A binder for this site has to satisfy greasy and charged surfaces at once. The target, an ABM domain-containing protein from Liquorilactobacillus, presents strands lined with aromatic and aliphatic side chains, with lysine, arginine and aspartate close by. Covering the nonpolar patch pays, but any charge buried along the way needs a partner to replace the water it loses.

The target sequence: MNYLYLTFGSKSILTELKSQNPTHQFVELASFENEQKRALLDITSADSVFKSGIGFKVLAGNFHIQQDVNYYFNHFMLDEDDQKKWLPTLTKPAASLQYLLGQSIKHDFNFLTITTWDDESKYSDWIAQHPFLSNANGTFDSPYKRVFTLAKN

The starting binder, a nanobody: QVQLQESGGGLVQPGGSLRLSCAASGSISAIYALGWYRQAPGKQREQVATIDWFADTKYADSVKGRFTISRDNAKNTVYLQMNSLKPEDTAVYYCNAQVKRGVRPPEESWGQGTQVTVSS

Computed backbone of the complex, before any changes:
């Protein structure tokens, strides 16, 4: 996987996007904290069809559909010097089930990790080792973290 | 450094609508939230609406159901759609950007403000 595209919207808006682009591989996610808030991933690794979406170059890992898990999204910003210092330390945690690291195509200081875990205390341990991912414990609410699940029909 | 430029204020009758715009420029890659605040004469500045990177929104109770914040990432612009305007919405409206880089303390940037006046 070389590219990942992400957009946010209502269920009705995202349903329309999917119906208009049947050759694309989409994954719809719902916010754990508010099921009405939806995210749509395009994992086709081709050109984006999103007008207001965010594209990522995948620097490490991959994304695959996994049932009955929480998807931890961490958005963070590192300038060029901080990238040199901190990005090499950010690798797939051995305790994670999935790991993806993306860099925004449009805003090269912006990064996203997507992780899944069978033990959420291991997520908290990982966040504690990488303070730039959050100002708080990885299990607390943060403007830099959101938890998603697969959207139900 | 982030620069913010508001537009769209003006005079409107009660029950009317306005759409405010705020264009962001400069170091915009570090913005994690954008918002609208307002200050009426003799009052403290108050939060009206915010939108974060995940598109999550928050509204003051006094504007819920009437105002909508939205963001256009392609234009680096945040909007405030104000419907069913009341005289008590009269204020200078300010755009705000919240900026965070790694472990550094958060910073804020403010626009110059745009006047909204609701009167018959």
């Amino acid at each position: 996987m070389n590219y990942l595209y992400l957009t946010f919207g209502s269920k009705s808006i995202l349903t329309e996007l999917k119906s208009q682009n049947p050759t694309h591989q989409f994954v719809e996610l719902a916010s754990f904290e508010n099921e009405q808030k939806r995210a749509l991933l395009d994992i086709t690794s081709a050109d984006s069809v999103f007008k207001s979406g965010i594209g990522f170059k995948v620097l490490a890992g991959n994304f695959h559909i996994q049932q009955d898990v929480n998807y931890y999204f961490n958005h963070f910003m590192l300038d060029e010097d901080d990238q040199k210092k901190w990005l090499p330390t950010l690798t797939k945690p051995a305790a994670s089930l999935q790991y993806l690291l993306g860099q925004s195509i449009k805003h090269d200081f912006n990064f996203l990790t997507i992780t899944t875990w069978d033990d959420e205390s291991k997520y908290s341990d990982w966040i504690a080792q990488h303070p730039f991912l959050s100002n708080a414990n990885g299990t607390f609410d943060s403007p830099y973290k959101r938890v998603f699940t697969l959207a139900k029909n | 450094q982030v620069q913010l430029q508001e537009s769209g204020g003006g005079l409107v009758q009660p029950g009317g609508s306005l759409r405010l715009s705020c264009a962001a420029s400069g170091s915009i890659s570090a913005i994690y939230a954008l918002g609208w605040y307002r200050q009426a004469p003799g009052k403290q500045r108050e939060q009206v609406a915010t939108i974060d990177w995940f598109a999550d929104t928050k509204y003051a109770d006094s504007v819920k159901g009437r105002f909508t914040i939205s963001r256009d990432n392609a234009k680096n612009t945040v909007y405030l759609q104000m419907n069913s305007l009341k005289p008590e919405d009269t204020a200078v409206y300010y755009c705000n950007a919240q900026v965070k880089r790694g472990v550094r303390p958060p910073e804020e940037s403010w626009g110059q403000g745009t006047q909204v006046t609701v009167s018959s």

All structures and binding outcomes here were computed, and none was measured. Residues are numbered sequentially along each chain, not by an antibody scheme.

In the starting model, the binder's CDR2 loop laid Trp53 and Phe54 across the target's strands, flanked by Asp52 and Asp56. CDR1 met the target loop around His107, and CDR3 ran past the target's Met77.

Trial 1 introduced T57L and K100N, a pair predicted to reduce affinity sharply. The binder's Thr57 had only grazed the target's Lys37, while Lys100 had rested against the target's Tyr144. Asparagine lacks the long hydrocarbon stem that lysine can lay on a ring, which may have mattered. The variant could not be placed reliably on the target, however, so its new contacts were unknown.

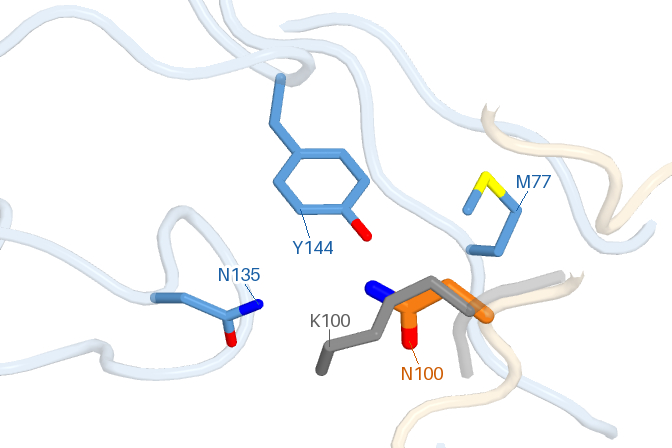
K100N is overlaid on the earlier pose, with the old side chain gray, the new one orange, and target residues Met77, Asn135 and Tyr144 blue. Throughout, dashed lines are the polar contacts of just the one model drawn; the description keeps to bonds found in a majority of the models.

In trial 2, the binder carrying D56E, K100S and R101K showed a large predicted loss of affinity compared with the start, still the best design so far. Its Asp56 had formed salt bridges with the target's Lys37 and Arg146, whereas Arg101 had hardly engaged. No dependable complex emerged, but glutamate would hold the charge farther out, and serine would probably fall short of the target's Tyr144.

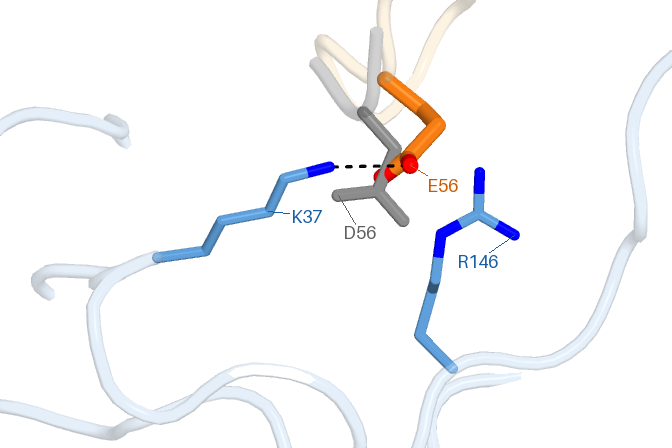
D56E is shown beside the target's Lys37 and Arg146.

Trial 3 set A30V and D56N against the starting design, and its modelled binding was judged far worse. The binder's Ala30 had merely brushed the target's Met77. Asparagine at 56 keeps aspartate's shape without its charge, so lost salt bridges are a plausible cause, though the variant's placement was uncertain and the valine could have contributed.

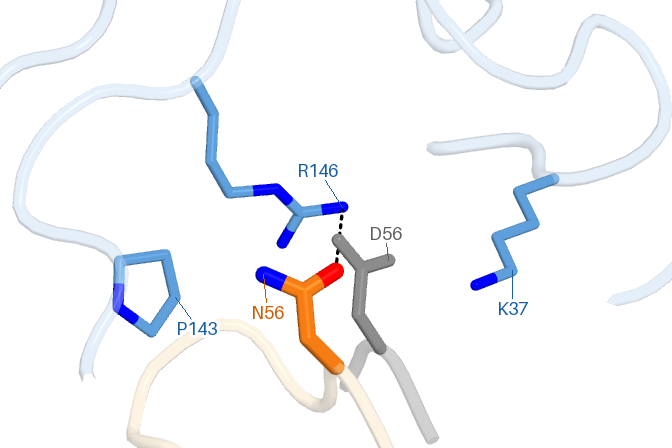
D56N appears with the target's Lys37, Pro143 and Arg146.

The Y32F and F54L variant of trial 4 was expected to bind much more weakly than the best design so far. The binder's Tyr32 had lain against the target's Met77, Pro143 and Tyr144. Phe54 had nestled among the target's Phe8, Phe73, His75 and the stretch from Pro143 to Arg146. Both mutations look conservative, yet one removes a hydroxyl and the other takes a flat ring out of an aromatic pocket. With no trustworthy structure, either remained suspect.

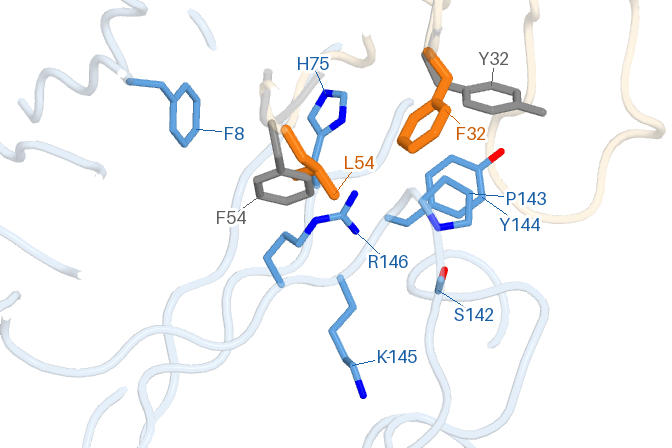
F54L and Y32F are overlaid on the earlier pose near the target's Phe8, His75, Pro143 and Tyr144.

For trial 5, with S29D, D56M and G102E, the computed effect on binding was strongly unfavorable. The binder's Ser29 had hydrogen bonded to the target's His107, and Gly102 had paired backbone to backbone with the target's Met77. The new arrangement was unresolved, but these mutations removed a carboxylate that had positive partners and added others where small, neutral residues had fitted.

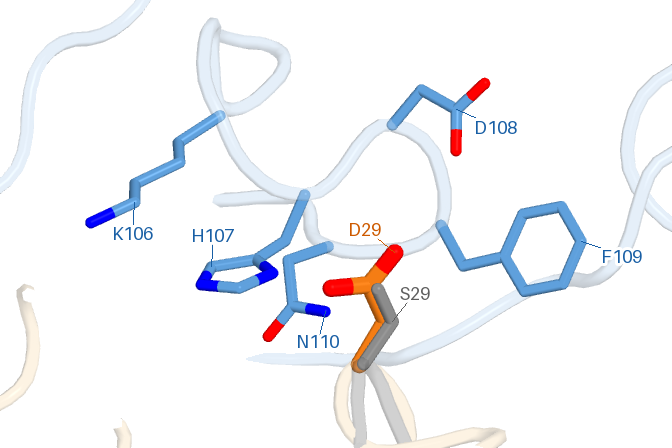
S29D is overlaid on the earlier pose beside target residues Lys106 through Asn110.

Trial 6 brought I28V and K100R, together predicted to be affinity-neutral. The shorter Val28 nearly lost the contact that isoleucine had made with the target's His107. Arg100 stayed against the target's Tyr144, added a hydrogen bond to it, and reached Met77 and Phe140 too. Elsewhere, the binder's Trp53 gained a hydrogen bond to the target's Asn110, and its Pro106 met the target's Thr139. Gains and losses may have cancelled, or all may have been minor. The starting design was kept.

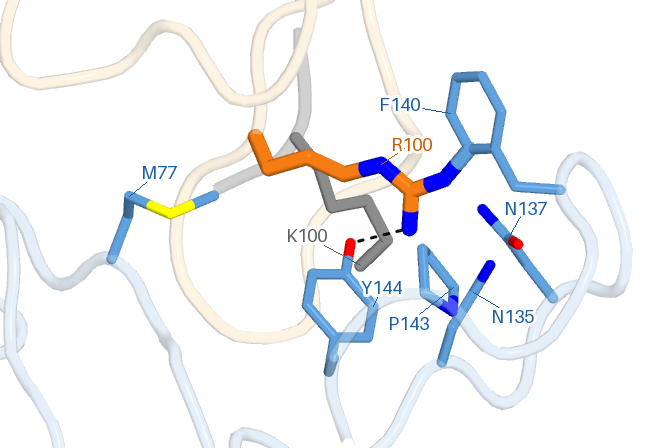
K100R is shown among the target's Met77, Phe140, Pro143 and Tyr144.

Compared with that design, the trial 7 binder carrying Y32K, F54N and G102F suffered a steep drop in predicted affinity. Polar side chains replaced the rings that had covered the target's Pro143 and Tyr144, while a bulky ring replaced the glycine beside the target's Met77. No convincing fit was found, and either lost packing or new crowding could account for that.

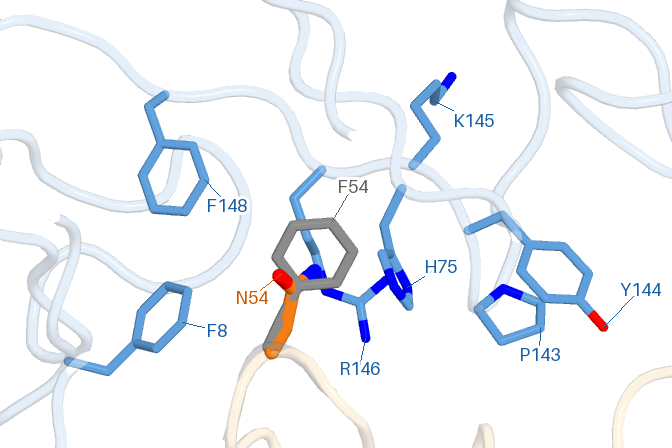
F54N is overlaid on the earlier pose amid the target's Phe8, His75, Tyr144 and Arg146.

Trial 8 tested Y32V, D52E and D56S, and its computed binding was judged far worse than the start's. The binder's Asp52 and Asp56 had both formed salt bridges with the target's Arg146. Lengthening one and neutralizing the other could have undone that arrangement, while valine offered less surface than Tyr32. The model was too uncertain to separate these effects.

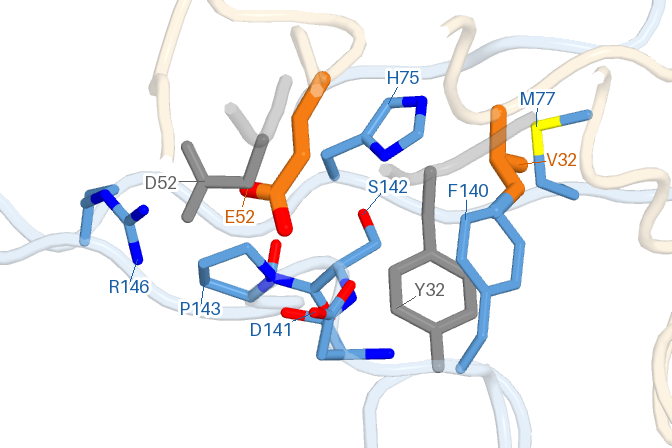
Y32V and D52E appear with the target's His75, Met77, Pro143 and Arg146.

With F54V and G102E, trial 9 was expected to bind far more weakly than the best design so far. Valine is probably too short to fill the space Phe54 had occupied by the target's Phe8 and Phe73. Glutamate has less backbone freedom than glycine and might disturb the hydrogen bond to the target's Met77. Both ideas rest on the old contacts, since the new ones could not be established.

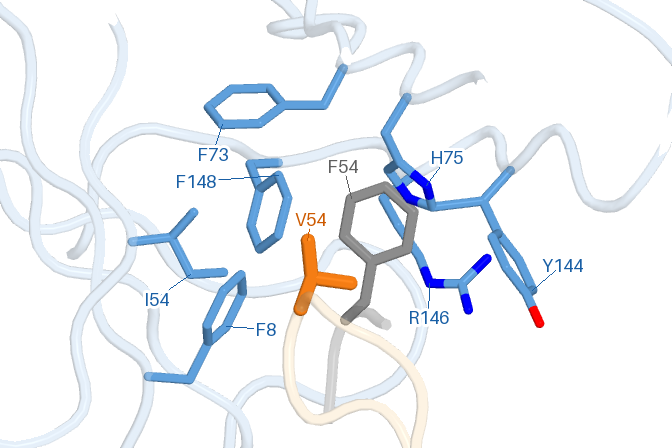
F54V is shown with the target's Phe8, Phe73, His75 and Phe148.

Trial 10 combined G102Y and R104L, with a very unfavorable predicted effect on binding. The binder's Arg104 had formed salt bridges with the target's Asp79 and Asp82, which leucine cannot do. Tyrosine may also have crowded the close backbone approach at position 102, although no reliable geometry was available to show it.

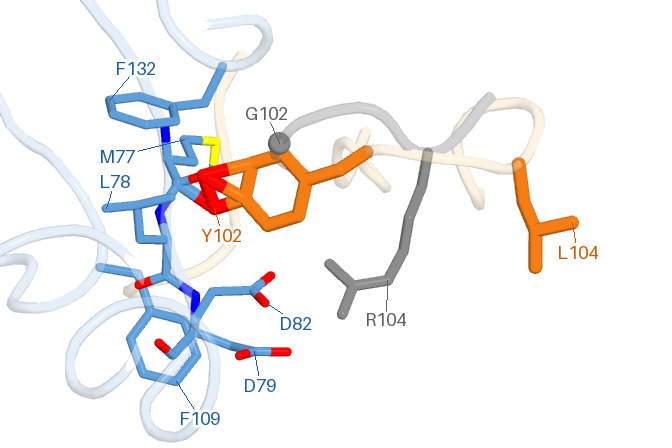
G102Y and R104L appear near the target's Met77, Asp79, Asp82 and Phe132.

In trial 11, I28L, K100Y and G102W were predicted to be strongly affinity-reducing. The original residues had touched the target's His107, Tyr144 and Met77, respectively. Large rings can bury more surface, but only where there is room, and CDR3 may have had little to spare. The variant settled into no clear position.

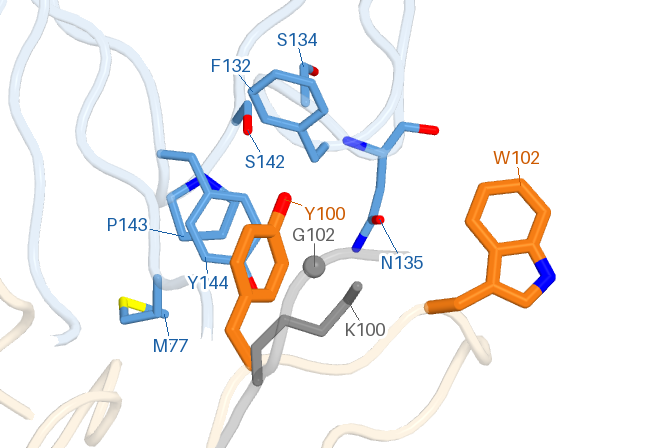
K100Y and G102W are overlaid on the earlier pose by the target's Met77, Phe132, Asn135 and Tyr144.

The trial 12 binder carried A33T, K100R and R104G and lost a great deal of predicted affinity relative to the start. Its placement was also unclear. Arg100 had been tolerated in trial 6, which pointed toward the other mutations. Glycine at 104 removed the charge facing the target's Asp79 and Asp82, while threonine might have disturbed CDR1 from within, as Ala33 had made no lasting target contact.

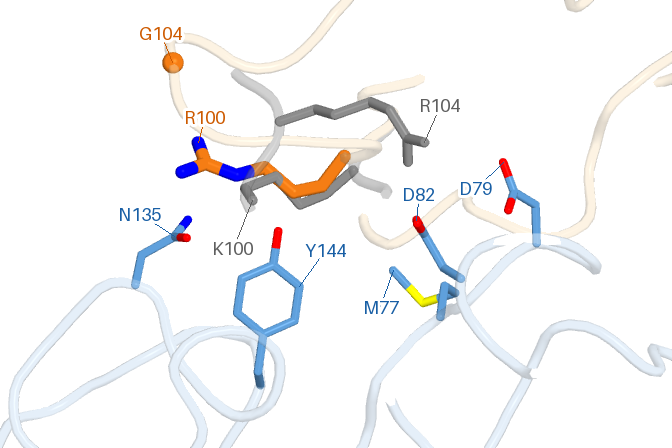
K100R and R104G are overlaid on the earlier pose near the target's Asp79, Asp82 and Tyr144.

Trial 13 weighed A30L, W53F and V99S against the starting design, and its predicted binding was judged better. Where alanine had skimmed the target's Met77, Leu30 leaned on the target's Phe109. Phe53 retained tryptophan's packing against the target's Leu6, Ile54, Phe56 and His75, giving up Leu112 and the hydrogen bond to His75. Binder position 99 made no steady contact before or after.

The binder's Arg101 also gained a salt bridge to the target's Asp79, and its Ala74 backbone hydrogen bonded to the target's Lys106, while Asp56 lost its packing against the target's Lys37. Added nonpolar contact and a more compact ring may have helped, but no single mutation could be credited. All three were carried forward.

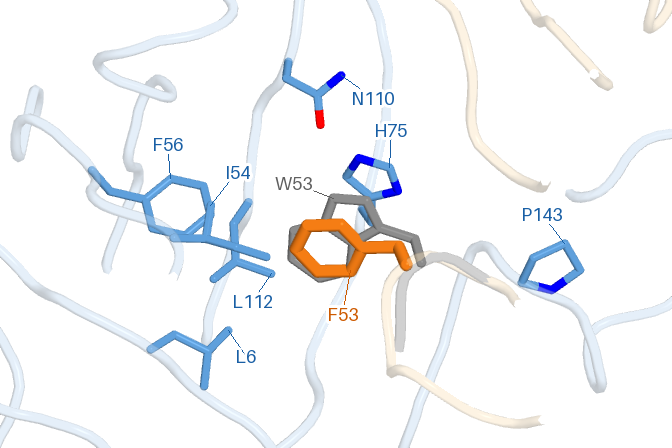
W53F is shown among the target's Leu6, Ile54, Phe56, His75 and Leu112.

Trial 14 added S29P, Y32S and F53L, and was expected to bind much more weakly than the new best design so far. The binder's Ser29 had made a backbone hydrogen bond to the target's Asn110, and proline both restricts the backbone and lacks an amide hydrogen. The other mutations removed rings that had covered the target's Tyr144 and Phe56. Any of these could have hurt, and the complex could not be modelled with confidence.

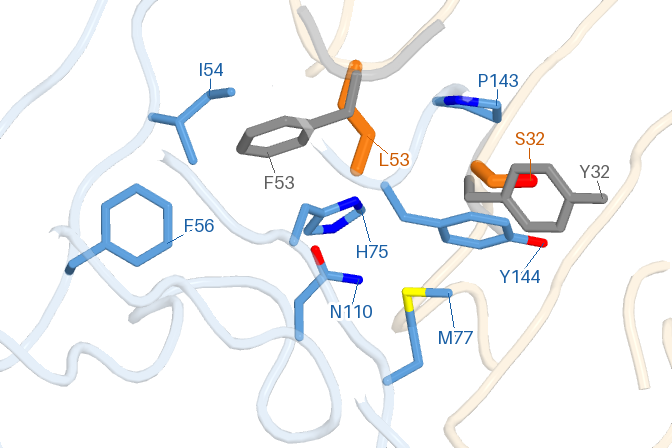
F53L and Y32S are overlaid on the earlier pose with the target's Ile54, Phe56, His75, Met77 and Tyr144.

For Q98K and E108D in trial 15, the computed effect on binding was favorable. Neither binder position touched the target consistently, before or after, so direct contacts did not explain the gain. The new side chains might have influenced the shape or charge of CDR3, but that is conjecture. Both mutations joined the best design so far.

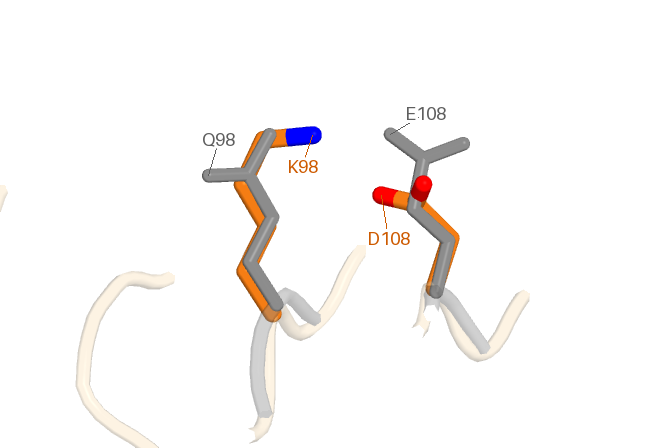
Q98K and E108D are shown with no target residue close enough to draw.

Trial 16 made S29V and A55G, which were predicted to lower affinity greatly. The binder's Ser29 had by then been hydrogen bonding to the target's Asp108 while lying against His107 and Phe109. Val29 made only a backbone hydrogen bond to the target's Asn110, and Gly55 lost alanine's contact with the target's Phe8.

The binder's Ile28, Leu30 and Tyr32 also parted from the target's His107, Phe109 and Met77, respectively. New contacts from Leu30, Phe53 and Asn73 to the target's Asn110, Phe8 and Ile54 apparently did not compensate. This suggests that CDR1 shifted, though either mutation could have been responsible. Neither was kept.

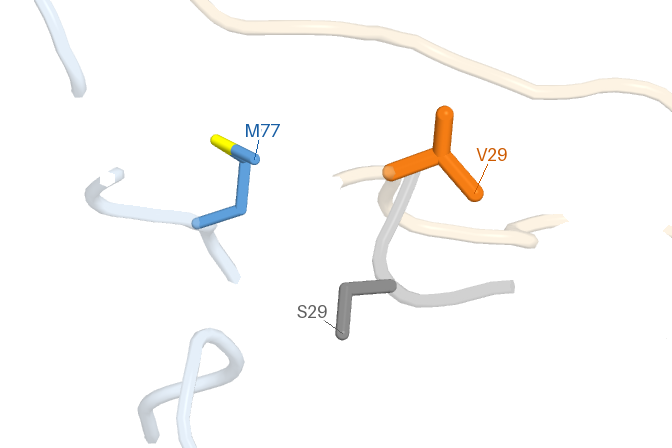
S29V is shown with the target's Met77, the old binder overlaid on the new pose.

The best design overall came from trial 15 and carried A30L, W53F, Q98K, V99S and E108D. It was predicted to bind far better than the start, with moderate confidence in the modelled interface.

Its sequence: QVQLQESGGGLVQPGGSLRLSCAASGSISLIYALGWYRQAPGKQREQVATIDFFADTKYADSVKGRFTISRDNAKNTVYLQMNSLKPEDTAVYYCNAKSKRGVRPPEDSWGQGTQVTVSS

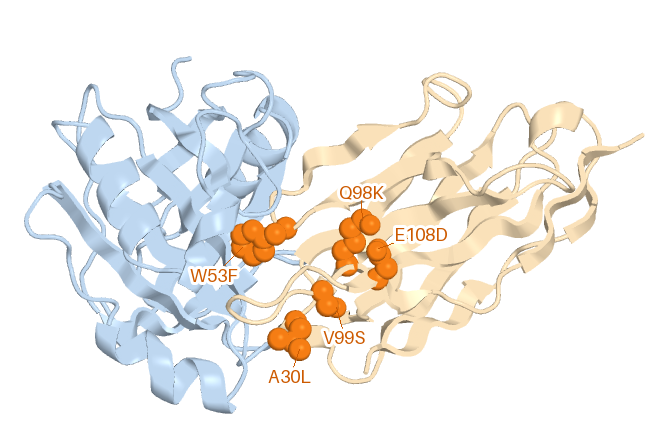
The final complex has the target in pale blue, the binder in pale orange, and side chains that differ from the start as orange spheres.

For this target, the predictions favor an aromatic core in CDR2, with Phe53 over the target's Leu6, Ile54 and Phe56, and Phe54 among its Phe8, Phe73 and His75. Beside them, the binder's Ala55 adds a small nonpolar contact. In CDR1 they favor a small, polar Ser29 against the target's His107 loop, a hydrophobic Leu30 on its Phe109, and Tyr32 across its Met77 and Tyr144.

Around that core, they favor matched charges: the binder's Asp56 facing the target's Lys37 and Arg146, and a CDR3 arginine near the target's Asp79. A long lysine or arginine suits binder position 100, and glycine at 102 permits backbone pairing with the target's Met77. Because mutations always came in groups, the warnings are tentative, but the predictions argue against replacing the binder's rings at 32, 53 or 54 with nonaromatic side chains, altering Ser29 or Asp56, removing the charge at 104, or adding a large side chain at 102.